# Designing a minibinder against a nitroreductase

Target, nitroreductase from Gammaproteobacteria (the sequence may be one domain of it): MRRQLRRGDDRAAGGRERRAGRGEPAARPRRRVSDSPQPGLRLVRERRTVALFKPEPPPRELLLAAIDAARWAPNHHLTEPWRFFLLGAATVDAMVEVAGELTLAKRGAGAAKKRRQLMEAAPHWMAVTCRRTEEAFREREDYAACCCAIQNFMLCLWEDGVACKWSTGAVTRDERFYELLGVSPDDEMVVGLFSIGYPRIIPEQKRRPVGEILTELA

Starting binder, a minibinder of 70 residues: MGRFYERLKKMETEELYDLLKMANDYAQLTREDIKDEDASPSDKAELEEEEEMLEKMMKEINQVLKERKQ

Computed backbone of the complex, before any changes:
Amino acid sequence: MRRQLRRGDDRAAGGRERRAGRGEPAARPRRRVSDSPQPGLRLVRERRTVALFKPEPPPRELLLAAIDAARWAPNHHLTEPWRFFLLGAATVDAMVEVAGELTLAKRGAGAAKKRRQLMEAAPHWMAVTCRRTEEAFREREDYAACCCAIQNFMLCLWEDGVACKWSTGAVTRDERFYELLGVSPDDEMVVGLFSIGYPRIIPEQKRRPVGEILTELA
Amino acid sequence: MGRFYERLKKMETEELYDLLKMANDYAQLTREDIKDEDASPSDKAELEEEEEMLEKMMKEINQVLKERKQ
Repeated sequence: MRRQLRRGDDRAAGGRERRAGRGEPAARPRRRVSDSPQPGLRLVRERRTVALFKPEPPPRELLLAAIDAARWAPNHHLTEPWRFFLLGAATVDAMVEVAGELTLAKRGAGAAKKRRQLMEAAPHWMAVTCRRTEEAFREREDYAACCCAIQNFMLCLWEDGVACKWSTGAVTRDERFYELLGVSPDDEMVVGLFSIGYPRIIPEQKRRPVGEILTELA
Repeated sequence: MGRFYERLKKMETEELYDLLKMANDYAQLTREDIKDEDASPSDKAELEEEEEMLEKMMKEINQVLKERKQ
């Protein structure tokens, strides 16, 4: 199913004017000495989920720029169903305790300690929620829009060497996490919890050939 | 032999041990999460993919470390 945004631009650029001075705001991406003739194609192919991060936090301004990019995702009816939560240190500490307690209850103290240590190693955390609606059809479309926004977010960060891991594990369903975000699960649902940072290592990945997923109809 | 393996060979031995420990801890937690009876089938599939990636990473790290001991 392919749907395109058909609206004129909504221009969210009110605060970015301070840097503009030169005429063309939509500068074409510069090609590097190129492994690929299309920088966007290379970006989409090369982005990876990364779970192991360097301790140095990326600048907050990169996260804000990626959130700005995210809100330009295609979105049927322009419902803008997403909210983005950058988690500060106090919220991260509380979230890590929730995750640790969940792990303790199921796996014991050793696993809980490892869980806390791994989570504390990520320099940034973000959550994304989607507004709920009464109609399942509309909620599915809103969820799809949120996934598109998340992909824009991740691609924007990857362009600056910043990686993410998109998680939907037990902590994201726990009522205490919703309380930390200040949202009611009746009103919004958590689409994902993201650890964000500079990668320690970038994994390799494969995809099935296009011929295995493409069907051409007459 | 891929780009990932070549990147590992450029890392210091101490960095490799540190990375191996983090990857191993993560893989152990992932294996435990896969066994969670409350996890949905889609959650388990995601975790299994993650476990496979971590195990491959650890195997290659260990191979580099083994070569350095010779």

The structures described here, and every change in binding, were computed by a model; none of them was measured.

## Helix 2, the acidic loop and the N-terminus

The first mutant combined four swaps in the binder: L19F in helix 2, D36P and D38N in the loop that follows, and D43E at the start of helix 3. Predicted binding was reduced by a large margin, so the starting design stayed the incumbent. There, L19 lay against the target's L52, R200 and I201, while D36 and D38 formed salt bridges with K106 and D43 formed one with R173. The mutant had no reliable modelled pose, so its new contacts can't be read. Losing two acids that faced a lysine may have contributed, but four swaps came together and none can be singled out.

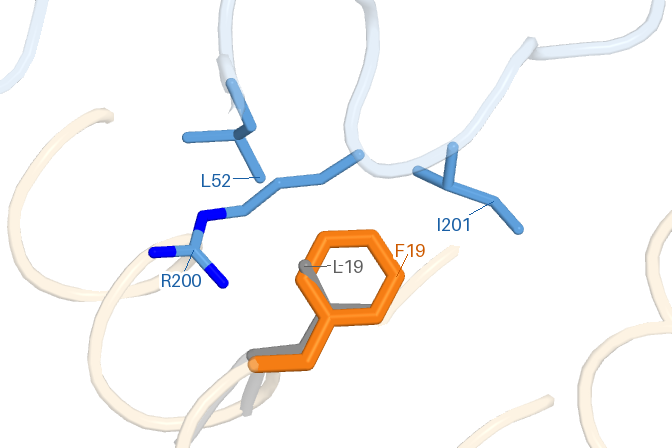
Close-up of L19F laid onto the earlier design's pose, with the old side chain in gray, the new one in orange and the target's L52, R200 and I201 in blue. Here and below, any dashes link polar atoms that lie close in one sampled model; the discussion ignores those that don't recur across predictions.

The next mutant carried a single swap, M1S, at the binder's first residue. Predicted binding was unchanged, and the incumbent stayed. Neither the methionine nor the serine held a lasting contact with the target. Elsewhere, the binder's F4 picked up a contact with I202, with no visible benefit in the prediction. The likely reading is that this end sits too far from the target for its side chain to matter much.

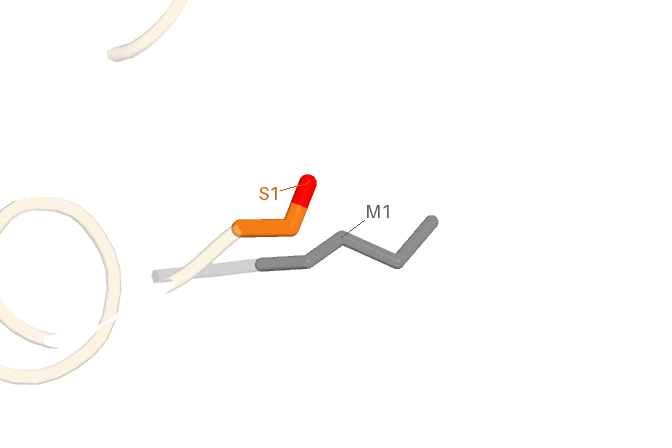
Close-up of M1S, where no target residue is near enough to be drawn.

Four swaps then went onto the starting design: M22F, D25N and D33L in helix 2, and D43P in helix 3. The mutant was far less likely to bind, by the model, and was dropped. In the incumbent, M22 sat against the target's L52 and R200, D25 lay against K114, D33 made a salt bridge with R115, and D43 made one with R173. Again the model gave no dependable pose. Three of the four swaps removed a negative charge that had faced a basic residue, which is a plausible part of the loss, though the swaps can't be separated.

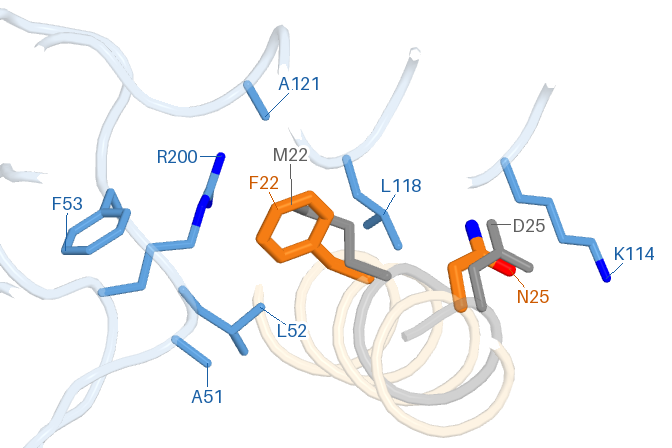
Close-up of M22F and D25N, with the target's A51, L52, F53, K114, L118, A121 and R200.

Further along helix 2, a mutant paired L29F with E32Q. It was predicted to weaken binding, and the incumbent held. L29 had been in contact with the target's A111, K114, R115 and L118. E32 lay against R107, and its backbone hydrogen-bonded to that same arginine. The mutant's pose was too uncertain to show what replaced these contacts. Phenylalanine is bulkier than leucine and glutamine lacks glutamate's charge, so either swap might have hurt; the pair doesn't say which.

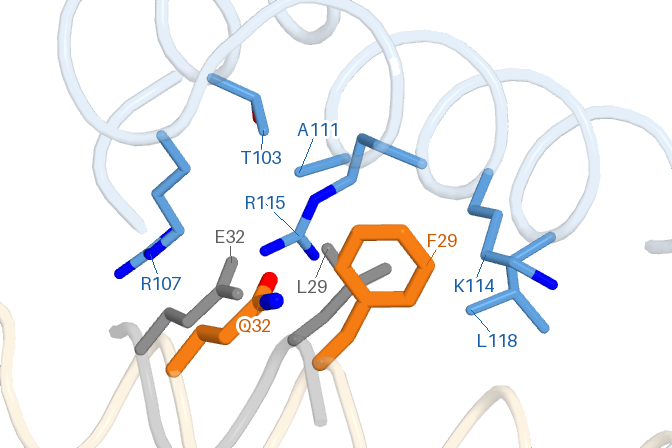
Close-up of L29F and E32Q, with the target's T103, R107, A111, K114, R115 and L118.

## Around R200 and K106

Position 19 came up again, this time alone, as L19T. Predicted binding was improved, and the mutant became the incumbent, carrying T19 forward. The leucine had touched L52, R200 and I201. The threonine gave up L52, kept R200 and I201, and added a hydrogen bond to R200. Nearby, the binder's M22 gained a contact with L118. Because this was a single swap, the gain belongs to it: a small polar side chain probably suits the charged, polar R200 better than a purely greasy one.

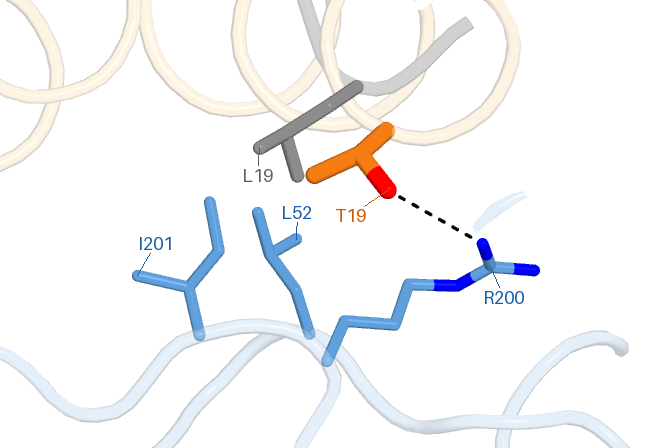
Close-up of L19T, with the target's L52, R200 and I201.

In the loop after helix 2, D36W and D38Y were then tried together. The swaps were expected to hurt binding, and the incumbent was kept. Both aspartates had formed salt bridges with the target's K106. W36 still lay against that lysine but without the opposite charge, and Y38 held no stable contact. M22's contact with L118 and the backbone hydrogen bond from E32 to R107 also disappeared. Trading negative charge for aromatic bulk beside a lysine is a reasonable explanation, though it covers the pair and not either swap alone.

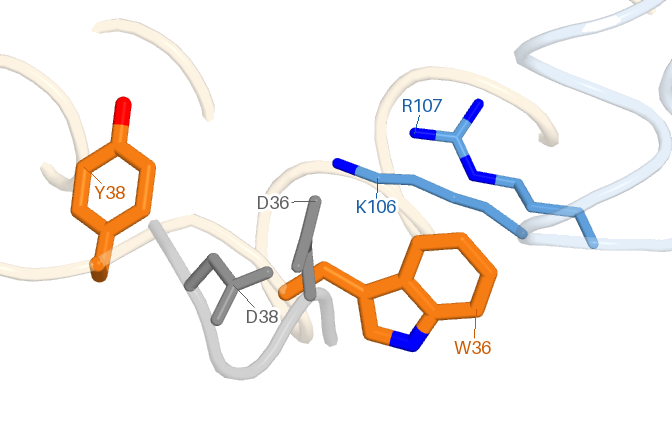
Close-up of D36W and D38Y, with the target's K106 and R107.

## Helix 1 and the L52–L118 patch

The following mutant joined F4L in helix 1 with Y26M in helix 2. It was predicted to strengthen binding, and both swaps were carried forward in a new incumbent. F4 had rested against the target's I201 and E204; L4 kept only I201. Y26 had touched A51, L52, L118 and K165, and M26 kept all of these but K165. So the contact list became shorter while the prediction rose. One possible reason is that both new side chains are wholly nonpolar or nearly so, and their remaining neighbors are mostly nonpolar too. Which swap mattered more is unknown.

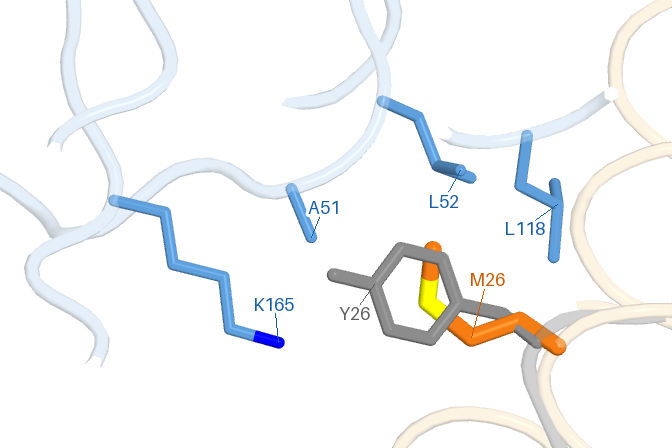
Close-up of Y26M, with the target's A51, L52, L118 and K165.

R7K in helix 1 and A23V in helix 2 were tested together next. By the model, the mutant was about as likely to bind as the incumbent, which therefore stayed. R7 had lain against the target's I202, and K7 lost that contact. At position 23, alanine and valine alike only grazed L52. The extra bulk of valine brought no new contact, which may be why it made no visible difference.

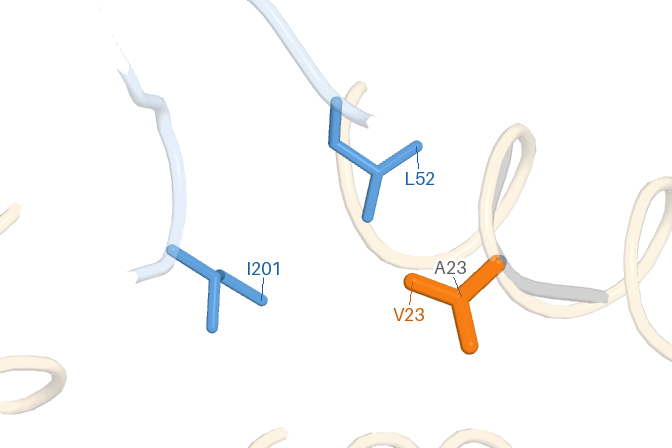
Close-up of A23V, with the target's L52 and I201.

## R200 again, and the A111–R115 stretch

Two neighbors in helix 2 changed in the next mutant: D18Q and T19W. Predicted binding was reduced by a large margin, and the incumbent stayed. D18 had only skirted R200, and Q18 had no stable contact. W19 lost the threonine's hydrogen bond to R200 but touched more of the target: L52, F53, R200 and I201. Other binder residues gained contacts as well, including salt bridges from E15 to R200 and from D25 to K114. Against that, M22 lost R200, D25 lost L118 and M26 lost L52. The contact list alone doesn't account for so large a drop; the sheer size of tryptophan may have disturbed its surroundings.

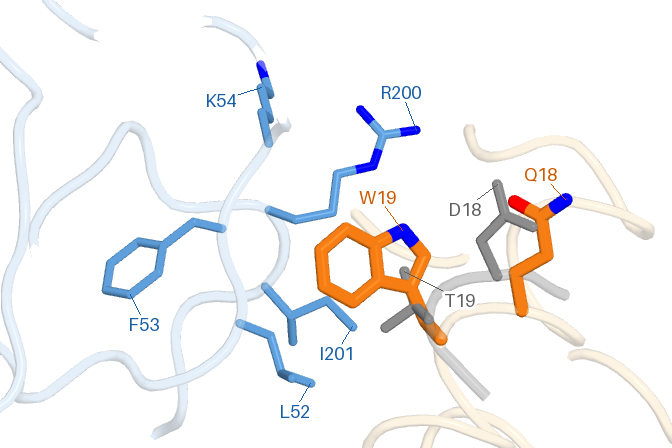
Close-up of T19W and D18Q, with the target's L52, F53, K54, R200 and I201.

R7K then returned, now beside L29A in helix 2. The mutant was less likely to bind, by the model, and was set aside. K7 again lost I202. L29 had been in contact with A111, K114 and R115, whereas A29 came only marginally near R115 and L118. The salt bridges reshuffled: D25 gained one with K114 and E32 one with R107, while D33 and D36 each lost theirs with R107. Since R7K had appeared in a mutant with unchanged predicted binding, suspicion falls on L29A, probably because alanine is too small to fill leucine's place.

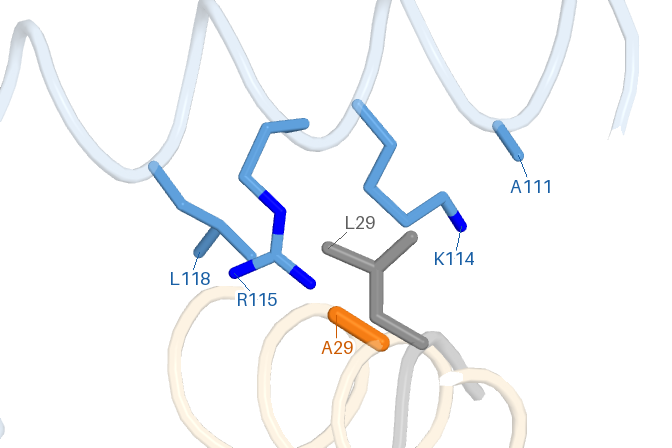
Close-up of L29A, with the target's A111, K114, R115 and L118.

## The I201–E204 strand of contacts

Position 7 was changed again, this time as R7Q, together with M57I in helix 3. Binding was predicted to improve, and the mutant became the incumbent with both swaps. Q7 kept the contact with the target's I202 and added a hydrogen bond from its side chain to that residue's backbone. M57 had touched L52 and I201; I57 kept I201 only. T19 also lost I201, and E32 lost its backbone hydrogen bond to R107. Glutamine's polar, uncharged side chain seems a good match for exposed backbone, but M57I may have shared in the gain.

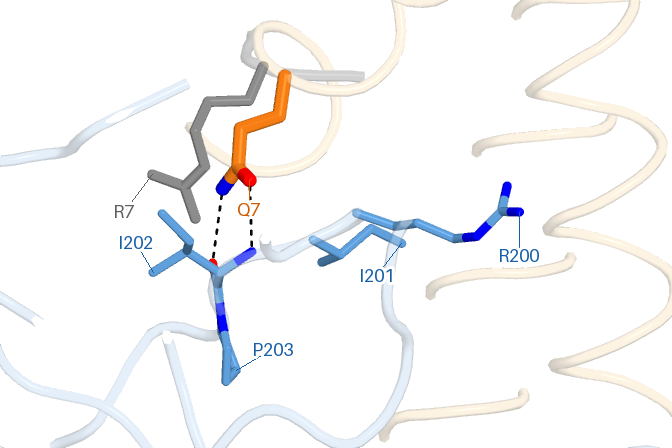
Close-up of R7Q, with the target's R200, I201, I202 and P203.

A lone swap near the start of helix 1, R3K, came next. Predicted binding was unchanged, and the incumbent stayed. Arginine and lysine both lay against the target's E204. The positive charge was preserved beside a negative residue, which probably explains the lack of effect.

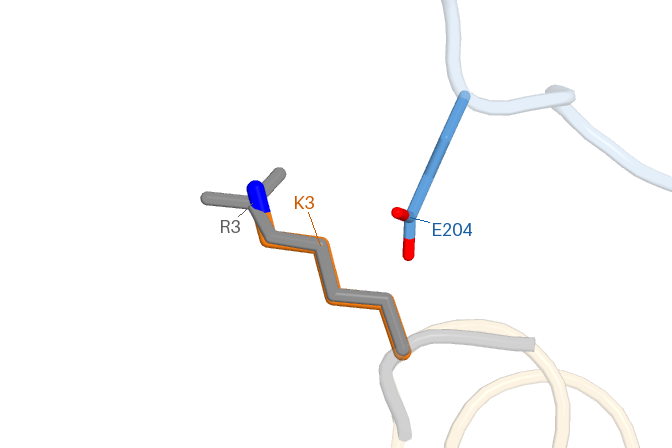
Close-up of R3K, with the target's E204.

Another single swap, A39S, fell in the loop between helices 2 and 3. The model expected no real change in binding, so the incumbent remained. Neither side chain had a lasting contact with the target, which fits that result.

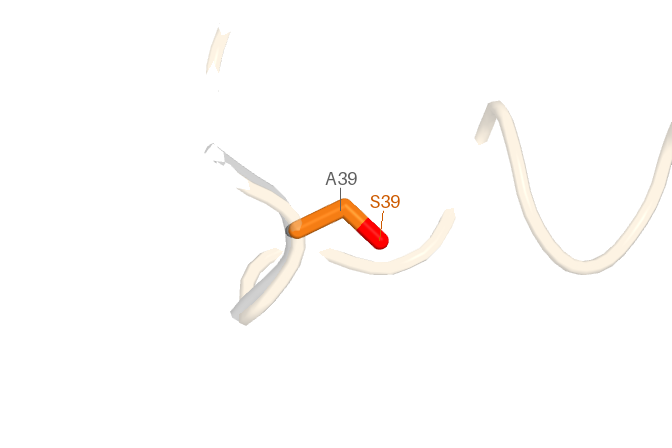
Close-up of A39S, where no target residue is near enough to be drawn.

## The basic pair R107 and R115

One mutant gathered R3K in helix 1, D33E in helix 2, and S42H and E60S in helix 3. Predicted binding was about the same, and the incumbent held. K3 stayed against E204 and gained a backbone hydrogen bond to it. D33 had formed salt bridges with both R107 and R115, and E33 kept only the one with R115. E32 recovered its backbone hydrogen bond to R107. Positions 42 and 60 had no stable contact before or after. Keeping the negative charge at position 33 may have limited any harm.

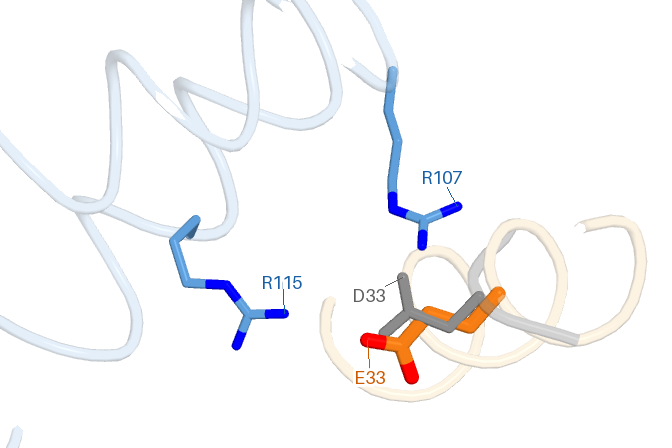
Close-up of D33E, with the target's R107 and R115.

D33E reappeared in a mutant with M1S, A39S and E51L, the last of these in helix 3. This combination was predicted to strengthen binding, and all four swaps entered the new incumbent. The contacts don't explain why. E33 now only brushed R107, with neither of the aspartate's salt bridges, and positions 1, 39 and 51 had no lasting contact in either version. The binder's M11 did gain R200. M1S and A39S had each looked neutral alone, but E51L had no test of its own, so the credit stays open.

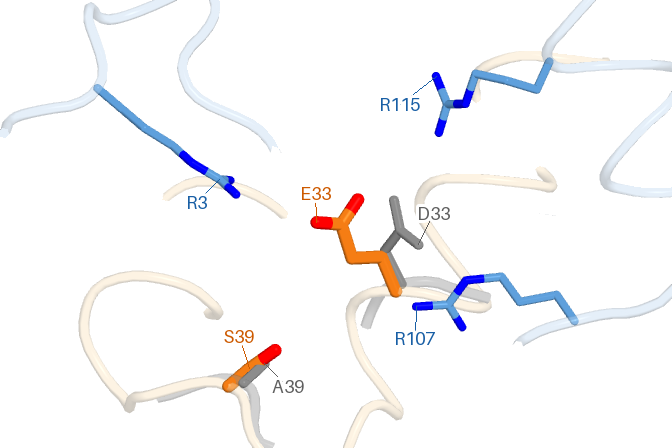
Close-up of D33E and A39S, with the target's R3, R107 and R115.

## Helix 3 and the E204 end

Two swaps in helix 3, E46M and L47A, were made together. Predicted binding was unchanged, and the incumbent stayed. None of the four side chains involved held a steady contact with the target. The modelled pose did shift, however, so this result says little about either position in the original placement.

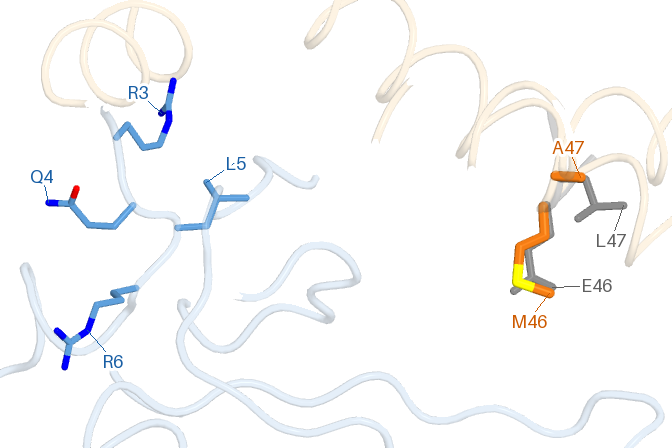
Close-up of E46M and L47A, with the target's R3, Q4, L5 and R6.

R3K was then tried alone on the current incumbent. Binding was predicted to stay level, and the swap was not carried forward. As before, both side chains rested against the target's E204, consistent with one positive charge standing in for another.

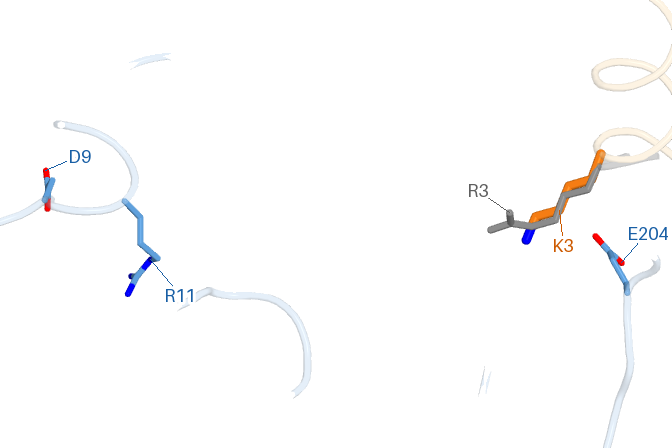
Close-up of R3K, with the target's D9, R11 and E204.

## The best design

The best design was the incumbent carrying M1S, F4L, R7Q, L19T, Y26M, D33E, A39S, E51L and M57I. It was predicted to bind far better than the starting design, with a confidently modelled interface.

Best binder: SGRLYEQLKKMETEELYDTLKMANDMAQLTREEIKDEDSSPSDKAELEEELEMLEKIMKEINQVLKERKQ

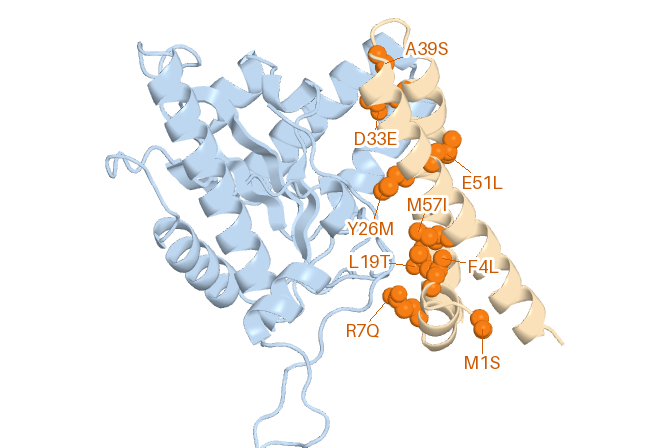
The whole complex, with the target in pale blue, the binder in pale orange and the side chains that differ from the start as orange spheres.

## What this target wants from a binder

The predictions favor a binder whose helix 2 does most of the work, with helix 1 and a few residues of helix 3 covering the target's I201–E204 stretch.

Position 19, facing R200, favors a small polar side chain. Threonine is the best-supported choice, since it was tested alone. Large aromatics there are best avoided: phenylalanine and tryptophan both appeared in mutants with much weaker predicted binding, although each had company.

Positions 22, 26 and 29 call for flexible, nonpolar side chains against A51, L52, L118 and the A111–R115 stretch. Methionine served at 22 and 26. Leucine remains the safest choice at 29, where mutants with a larger phenylalanine or a smaller alanine were both predicted to be worse.

The target's K106, R107, K114 and R115 favor acids opposite them, at positions 25, 32, 33 and 36. Mutants that removed these charges fared worse in the model, always with several swaps at once. Swapping one acid for another at 33 was tolerated in both combinations tried.

On helix 1, position 7 favors glutamine, which can reach the backbone of I202, though its gain was shared with M57I. Position 4 suits leucine and position 57 isoleucine, both against I201. Position 3 needs a positive charge near E204, and arginine and lysine seem interchangeable.

Positions 1 and 39 can probably be chosen for other reasons, since serine was neutral at each when tested alone. E51L deserves a test by itself. Finally, more contacts did not always mean better predicted binding: T19W added several and fell far behind, while F4L with Y26M lost some and moved ahead.